Target, a DC-UbP/UBTD2 N-terminal domain-containing protein from Viridiplantae: MGCIGSSQSKGEVNIKKVQKPKPWKHPQSITMSELRRMREEFWDTAPHYGGQKEIWDALKAASESDISLTQAIVDSAGIIVANADMTICYDERGARYELPKYVLSEPTNLIRDS

Starting antibody Fv, with VH and VL each numbered sequentially: VH: QVQLQQSGPELVRPGASVKMSCKASGYTFTGRFMHWVKQRPGQALEWIGMINIKSGSTTLNQKFRGKATLNVDKSSNTAYMQLSSLTSEDSAVYYCARLLFGKDYWGQGTTLTVSS VL: DIQMTQSPASLSASVGETVTITCRASENIRSLLTWYQQKQGKSPQLLVYNADSLAEGVPSRFSGSGSGTQFSLKINSLQPEDFGGYFCQHLGKNSLTFGGGTKLEVK

Every structure and binding outcome here comes from prediction, and none has been measured.

## Design 1

Problem. The starting design has no reliable pose, so the contacts of framework residue VL Tyr49 are unknown. Is it true that VL p.Tyr49Trp leaves predicted binding unaffected?

Solution. No, predicted binding drops. The larger ring brings no settled pose, so contacts cannot explain why.

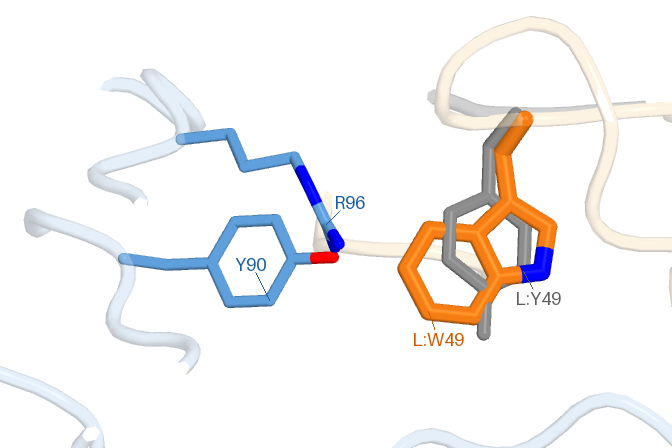
VL p.Tyr49Trp near target Tyr90 and Arg96, with the old side chain gray, the new one orange and target residues blue. These views use one predicted model apiece and draw its polar contacts as dashes; the text follows the consensus of the predictions, so the two can differ.

## Design 2

Problem. VH Arg32, in CDR-H1, likewise has no known partners. Does VH p.Arg32Lys help or hurt?

Solution. It is predicted to hurt, and the pose stays uncertain. Lysine keeps the charge but offers fewer hydrogen-bond donors, which may matter.

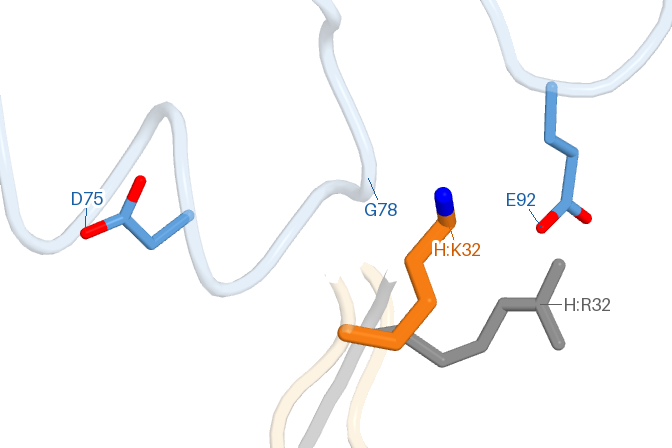
VH p.Arg32Lys with target Asp75, Gly78 and Glu92.

## Design 3

Problem. Still without known contacts, do VH p.Phe33Tyr in CDR-H1 and VH p.Gly102Ala and p.Lys103Ser in CDR-H3 together reduce affinity?

Solution. Yes, predicted affinity decreases. No dependable pose appears, and the three effects cannot be separated.

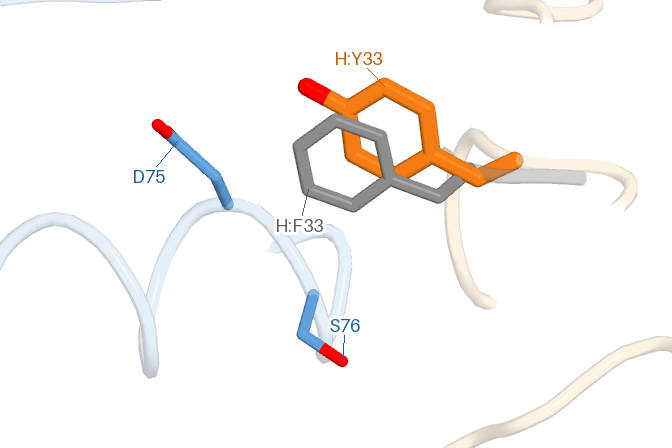
VH p.Phe33Tyr with target Asp75 and Ser76.

## Design 4

Problem. VH Phe29, in CDR-H1, has no established contacts either. What would you expect VH p.Phe29Tyr to do to binding?

Solution. It probably weakens it, by prediction. The added hydroxyl alone does not settle the pose, and the starting design remains the running best.

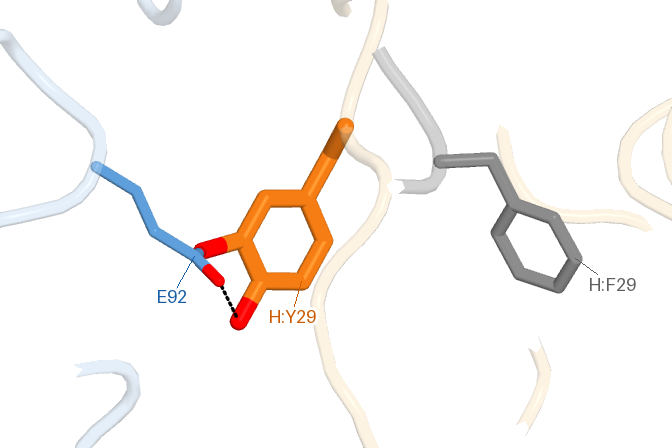
VH p.Phe29Tyr with target Glu92.

## Design 5

Problem. True or false: combining VH p.Phe29Tyr and p.Phe33Met with VL p.Leu91Phe in CDR-L3, all at sites without known contacts, costs binding.

Solution. False; predicted binding rises greatly, and this becomes the running best. A convincing pose emerges. VH Tyr29 lies against target loop residues Glu92 and Arg93, VH Met33 against target Asp75 and Ser76, and VL Phe91 against target Leu69, Ala72 and Ile73. Flexible methionine may fit the helix surface while phenylalanine covers a hydrophobic patch. Tyr29 alone was insufficient, and neither other change is tested separately.

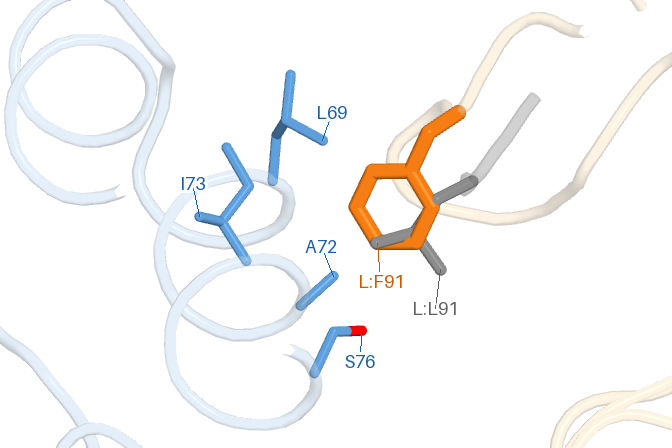
VL p.Leu91Phe with target Leu69, Ala72, Ile73 and Ser76.

## Design 6

Problem. VH Asn52, in CDR-H2, grazes target Asp75. Is it true that VH p.Asn52Gln leaves binding unaffected?

Solution. No, predicted binding falls sharply and the pose becomes unreliable. The extra methylene may crowd the region around target Asp75.

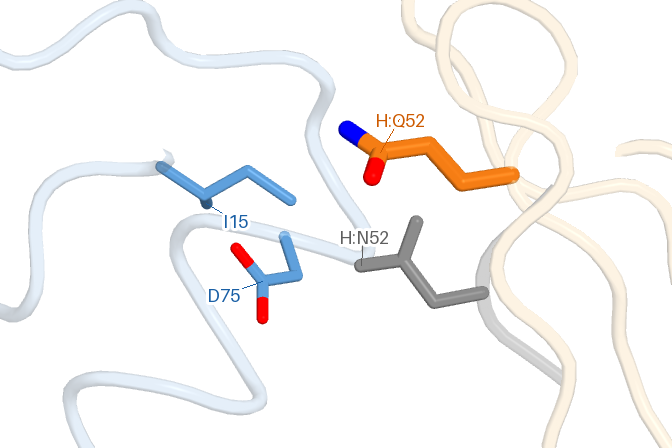
VH p.Asn52Gln with target Ile15 and Asp75.

## Design 7

Problem. VL Ser53, in CDR-L2, brushes target Lys53 and Asp57. Does VL p.Ser53Arg help or hurt?

Solution. It hurts badly in the prediction, leaving no trustworthy pose. Arginine could pair with the aspartate, but its bulk and its charge near the lysine may outweigh that.

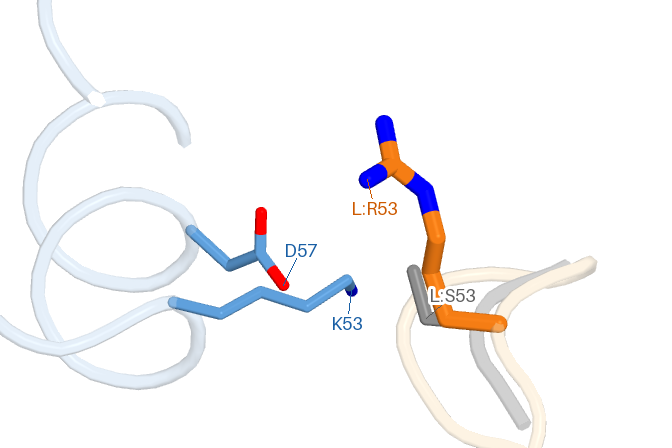
VL p.Ser53Arg overlaid on the earlier pose, with target Lys53 and Asp57.

## Design 8

Problem. VH Leu100, in CDR-H3, makes only light contact with target Ser76. Does VH p.Leu100Ser reduce affinity?

Solution. Yes, predicted affinity decreases greatly, and the pose is lost. So slight a contact hardly explains this; leucine may instead support the loop's shape.

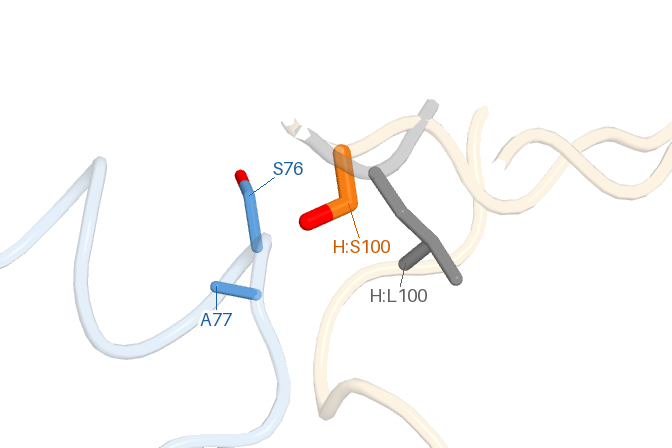
VH p.Leu100Ser with target Ser76 and Ala77.

## Design 9

Problem. VL Leu32, in CDR-L1, rests on target Leu69. What should VL p.Leu32Ile do to binding?

Solution. The prediction is much weaker binding, with no firm pose. Isoleucine is equally greasy but branches closer to the backbone, which may spoil the fit.

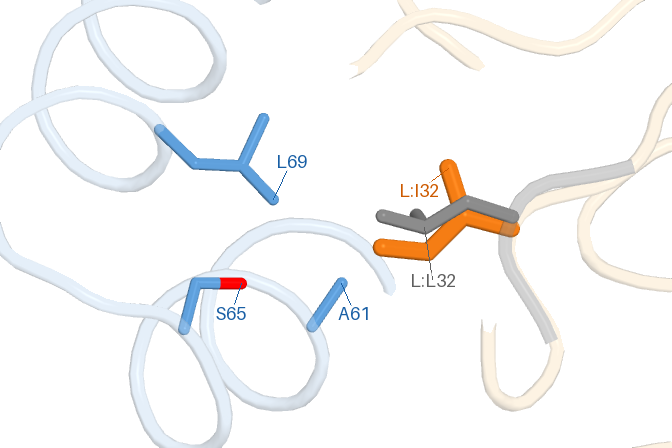
VL p.Leu32Ile overlaid on the earlier pose, with target Ala61, Ser65 and Leu69.

## Design 10

Problem. VH Tyr29 lies against target Glu92 and Arg93. VL Tyr49 packs against target Glu54 and Asp57, hydrogen-bonding to the latter, while VL Ser53 skims target Lys53 and Asp57. True or false: VH p.Tyr29Val with VL p.Tyr49Lys and p.Ser53Thr costs binding.

Solution. True, much predicted binding is lost, along with the pose. Removing two contacting rings is a plausible cause, though no single change can be blamed.

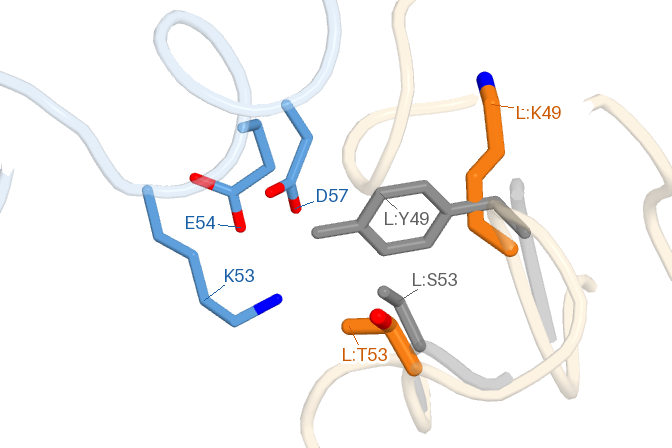
VL p.Tyr49Lys and p.Ser53Thr overlaid on the earlier pose, with target Lys53, Glu54 and Asp57.

## Design 11

Problem. VH Arg32 forms a salt bridge and a backbone hydrogen bond with target Asp75, bonds to the backbone of target Val74 and Ile79, and packs against target Ile15, Asp75 and Gly78. VH Tyr29 covers target Glu92 and Arg93, and VH Leu99 in CDR-H3 grazes target Ser76. Is it true that VH p.Tyr29Gly, p.Arg32Leu and p.Leu99Pro leave binding unaffected?

Solution. No, predicted binding drops steeply, with no credible pose. Leucine cannot reproduce arginine's polar network, but the missing ring or a proline-constrained loop could also contribute.

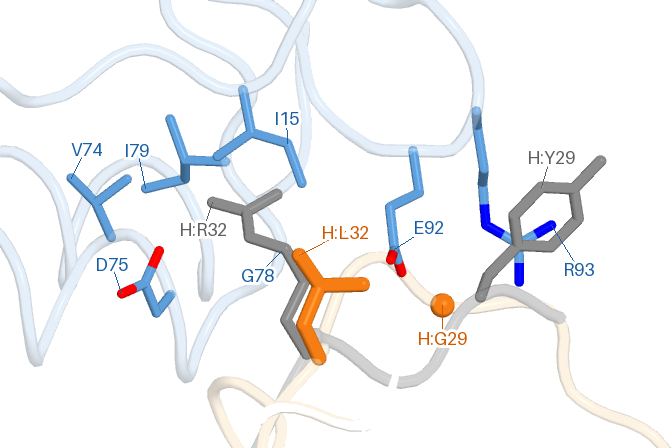
VH p.Arg32Leu and p.Tyr29Gly overlaid on the earlier pose, with target Val74, Asp75, Ile79, Glu92 and Arg93.

## Design 12

Problem. VH Asp104, in CDR-H3, has no persistent contact with the target. Does VH p.Asp104Asn help or hurt?

Solution. It is predicted to help, and joins the running best. Asparagine makes no lasting contact either, so the effect seems indirect. Shedding a negative charge may suit this largely acidic site, or may adjust the loop.

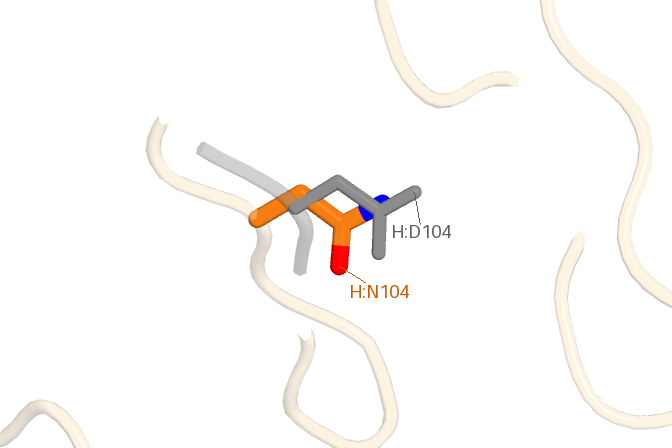
VH p.Asp104Asn, with no target residue near enough to draw.

## Design 13

Problem. VH Gly31, in CDR-H1, hydrogen-bonds through its backbone to target Glu92, and VH Leu99 brushes target Ser76. VH Phe101, in CDR-H3, sits on target Asp57, Ala58, Ala61 and Ile73. Do VH p.Gly31His, p.Leu99Asn and p.Phe101Met reduce affinity?

Solution. Yes, predicted affinity falls heavily and the pose becomes doubtful. The small alanines probably make room for a flat ring, and glycine may permit a tight backbone approach, but these effects are not isolated.

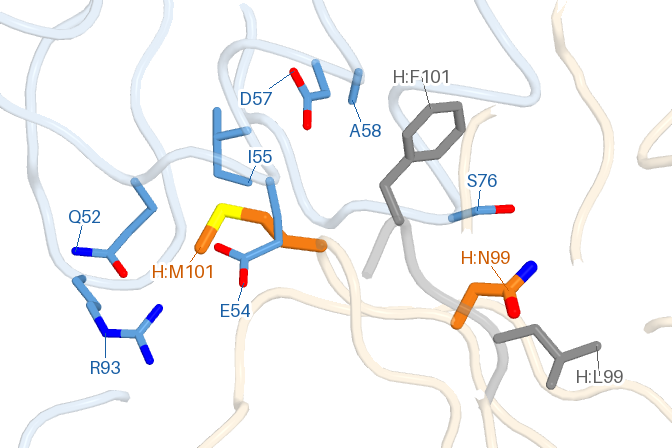
VH p.Phe101Met and p.Leu99Asn overlaid on the earlier pose, with target Asp57, Ala58 and Ser76.

## Design 14

Problem. VH Tyr27, in CDR-H1, makes no stable target contact. What would you expect from VH p.Tyr27Ile?

Solution. Probably nothing: predicted binding is about the same, and the change is not kept. Isoleucine also stays unengaged, which may explain the tolerance. A new backbone hydrogen bond from VH Leu99 to target Ser76 brings no evident benefit.

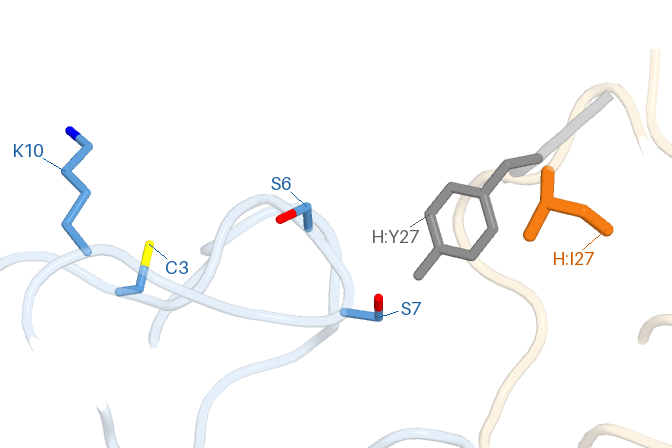
VH p.Tyr27Ile with target Cys3, Ser6, Ser7 and Lys10.

## Design 15

Problem. VH Arg32 still engages target Val74, Asp75, Gly78 and Ile79. True or false: VH p.Arg32Met costs binding.

Solution. True, and the predicted loss is large. Methionine keeps the packing and backbone bond with target Asp75, but loses the salt bridge, the bonds to target Val74 and Ile79, and the Gly78 contact. Since lysine also fared worse in Design 2, the guanidinium group seems to matter beyond length or charge alone.

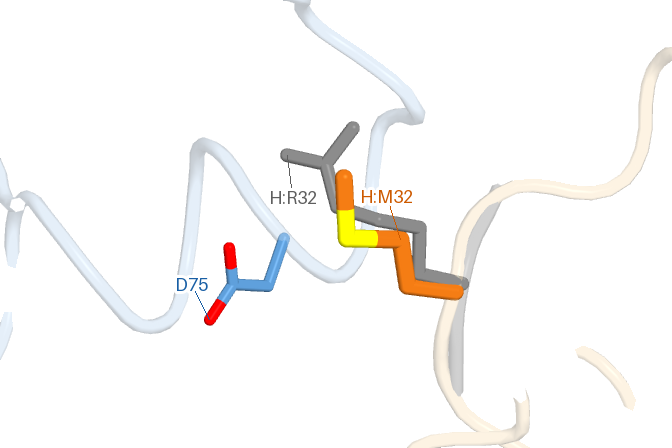
VH p.Arg32Met with target Asp75, the old binder overlaid on the new pose.

## Design 16

Problem. VL Lys93, in CDR-L3, forms a salt bridge with target Asp66 and packs against target Ser68 and Leu69. Is it true that VL p.Lys93Gly leaves binding unaffected?

Solution. No, predicted binding rises, and the change enters the running best. Glycine only skims target Leu69 and Ala72. VL Leu32 loses its packing on target Leu69, and VL Phe91 on Leu69 and Ile73. In exchange, VL Arg30 packs against target Glu64 and hydrogen-bonds to Ser65, and VH Arg32 regains target Ile15. A smaller, more flexible residue may let the binder reseat, outweighing the salt bridge.

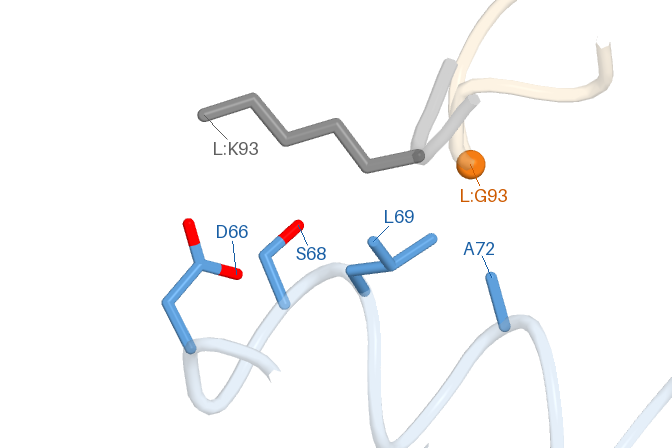
VL p.Lys93Gly with target Asp66, Ser68, Leu69 and Ala72.

## Design 17

Problem. VH Tyr29 still lies against target Glu92 and Arg93. Does VH p.Tyr29Phe help or hurt?

Solution. It is predicted to hurt greatly. Phenylalanine touches the same residues, and although VL Arg30 leaves target Glu64, the contacts hardly explain so large a loss. The hydroxyl may suit these charged surroundings, but Design 4 suggests it pays off only alongside other changes.

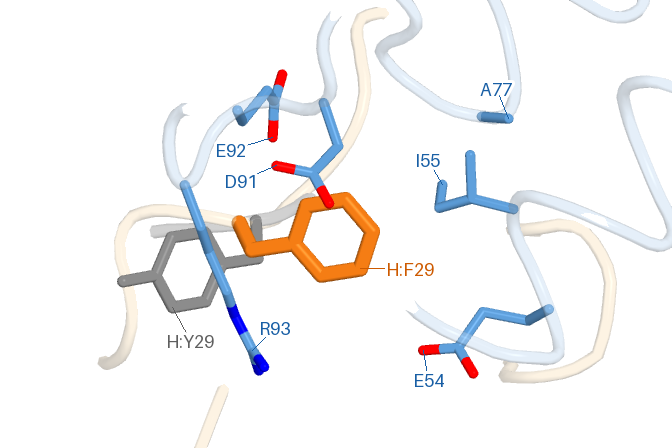
VH p.Tyr29Phe with target Glu54, Asp91, Glu92 and Arg93.

## Design 18

Problem. VH Tyr29 meets target Glu92 and Arg93, VL Arg30 in CDR-L1 meets target Glu64 and Ser65, and VL Ser53 grazes target Lys53 and Asp57. Does VH p.Tyr29Asp with VL p.Arg30Thr and p.Ser53Asn reduce affinity?

Solution. Yes, predicted affinity decreases sharply. VH Asp29 and VL Thr30 hold no steady contacts, VL Asn53 keeps the light touch, and VL Leu32 returns to target Leu69. The shorter side chains at VH 29 and VL 30 probably cannot reach their partners, though their shares are unknown.

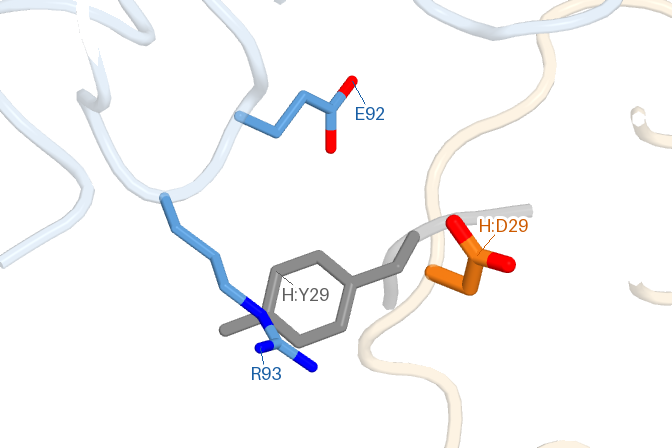
VH p.Tyr29Asp with target Glu92 and Arg93.

## What the predictions favor

The best overall is Design 16, predicted to bind far better than the start. It carries VH p.Phe29Tyr, p.Phe33Met and p.Asp104Asn with VL p.Leu91Phe and p.Lys93Gly.

Final sequence: VH: QVQLQQSGPELVRPGASVKMSCKASGYTYTGRMMHWVKQRPGQALEWIGMINIKSGSTTLNQKFRGKATLNVDKSSNTAYMQLSSLTSEDSAVYYCARLLFGKNYWGQGTTLTVSS VL: DIQMTQSPASLSASVGETVTITCRASENIRSLLTWYQQKQGKSPQLLVYNADSLAEGVPSRFSGSGSGTQFSLKINSLQPEDFGGYFCQHFGGNSLTFGGGTKLEVK

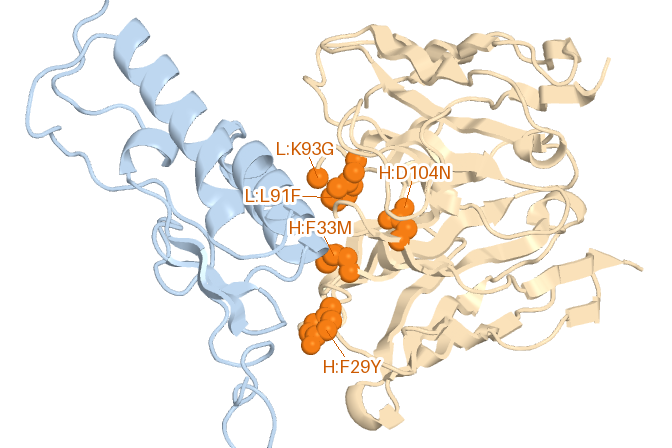
The final complex, with the target pale blue, the binder pale orange and changed side chains as orange spheres.

The predictions favor a CDR-H1 with arginine at VH 32 for target Asp75 and the neighboring backbone, and tyrosine at VH 29 for target Glu92 and Arg93. The backbones of VH Thr30 and Gly31 also bond to that glutamate.

With less direct evidence, they favor VH Met33 against target Asp75 and phenylalanines at VH 101 and VL 91 over the target's helical alanines. VL Tyr49 supplies hydrogen bonds to target Lys53 and Asp57, and VL Arg30 reaches target Glu64 and Ser65. Glycine at VL 93 and neutral asparagine at VH 104 each improve predicted binding.

They disfavor removing the arginine at VH 32 or the hydroxyl at VH 29, enlarging VH Asn52, placing arginine at VL 53, making VH Leu100 small and polar, and altering the branching of VL Leu32.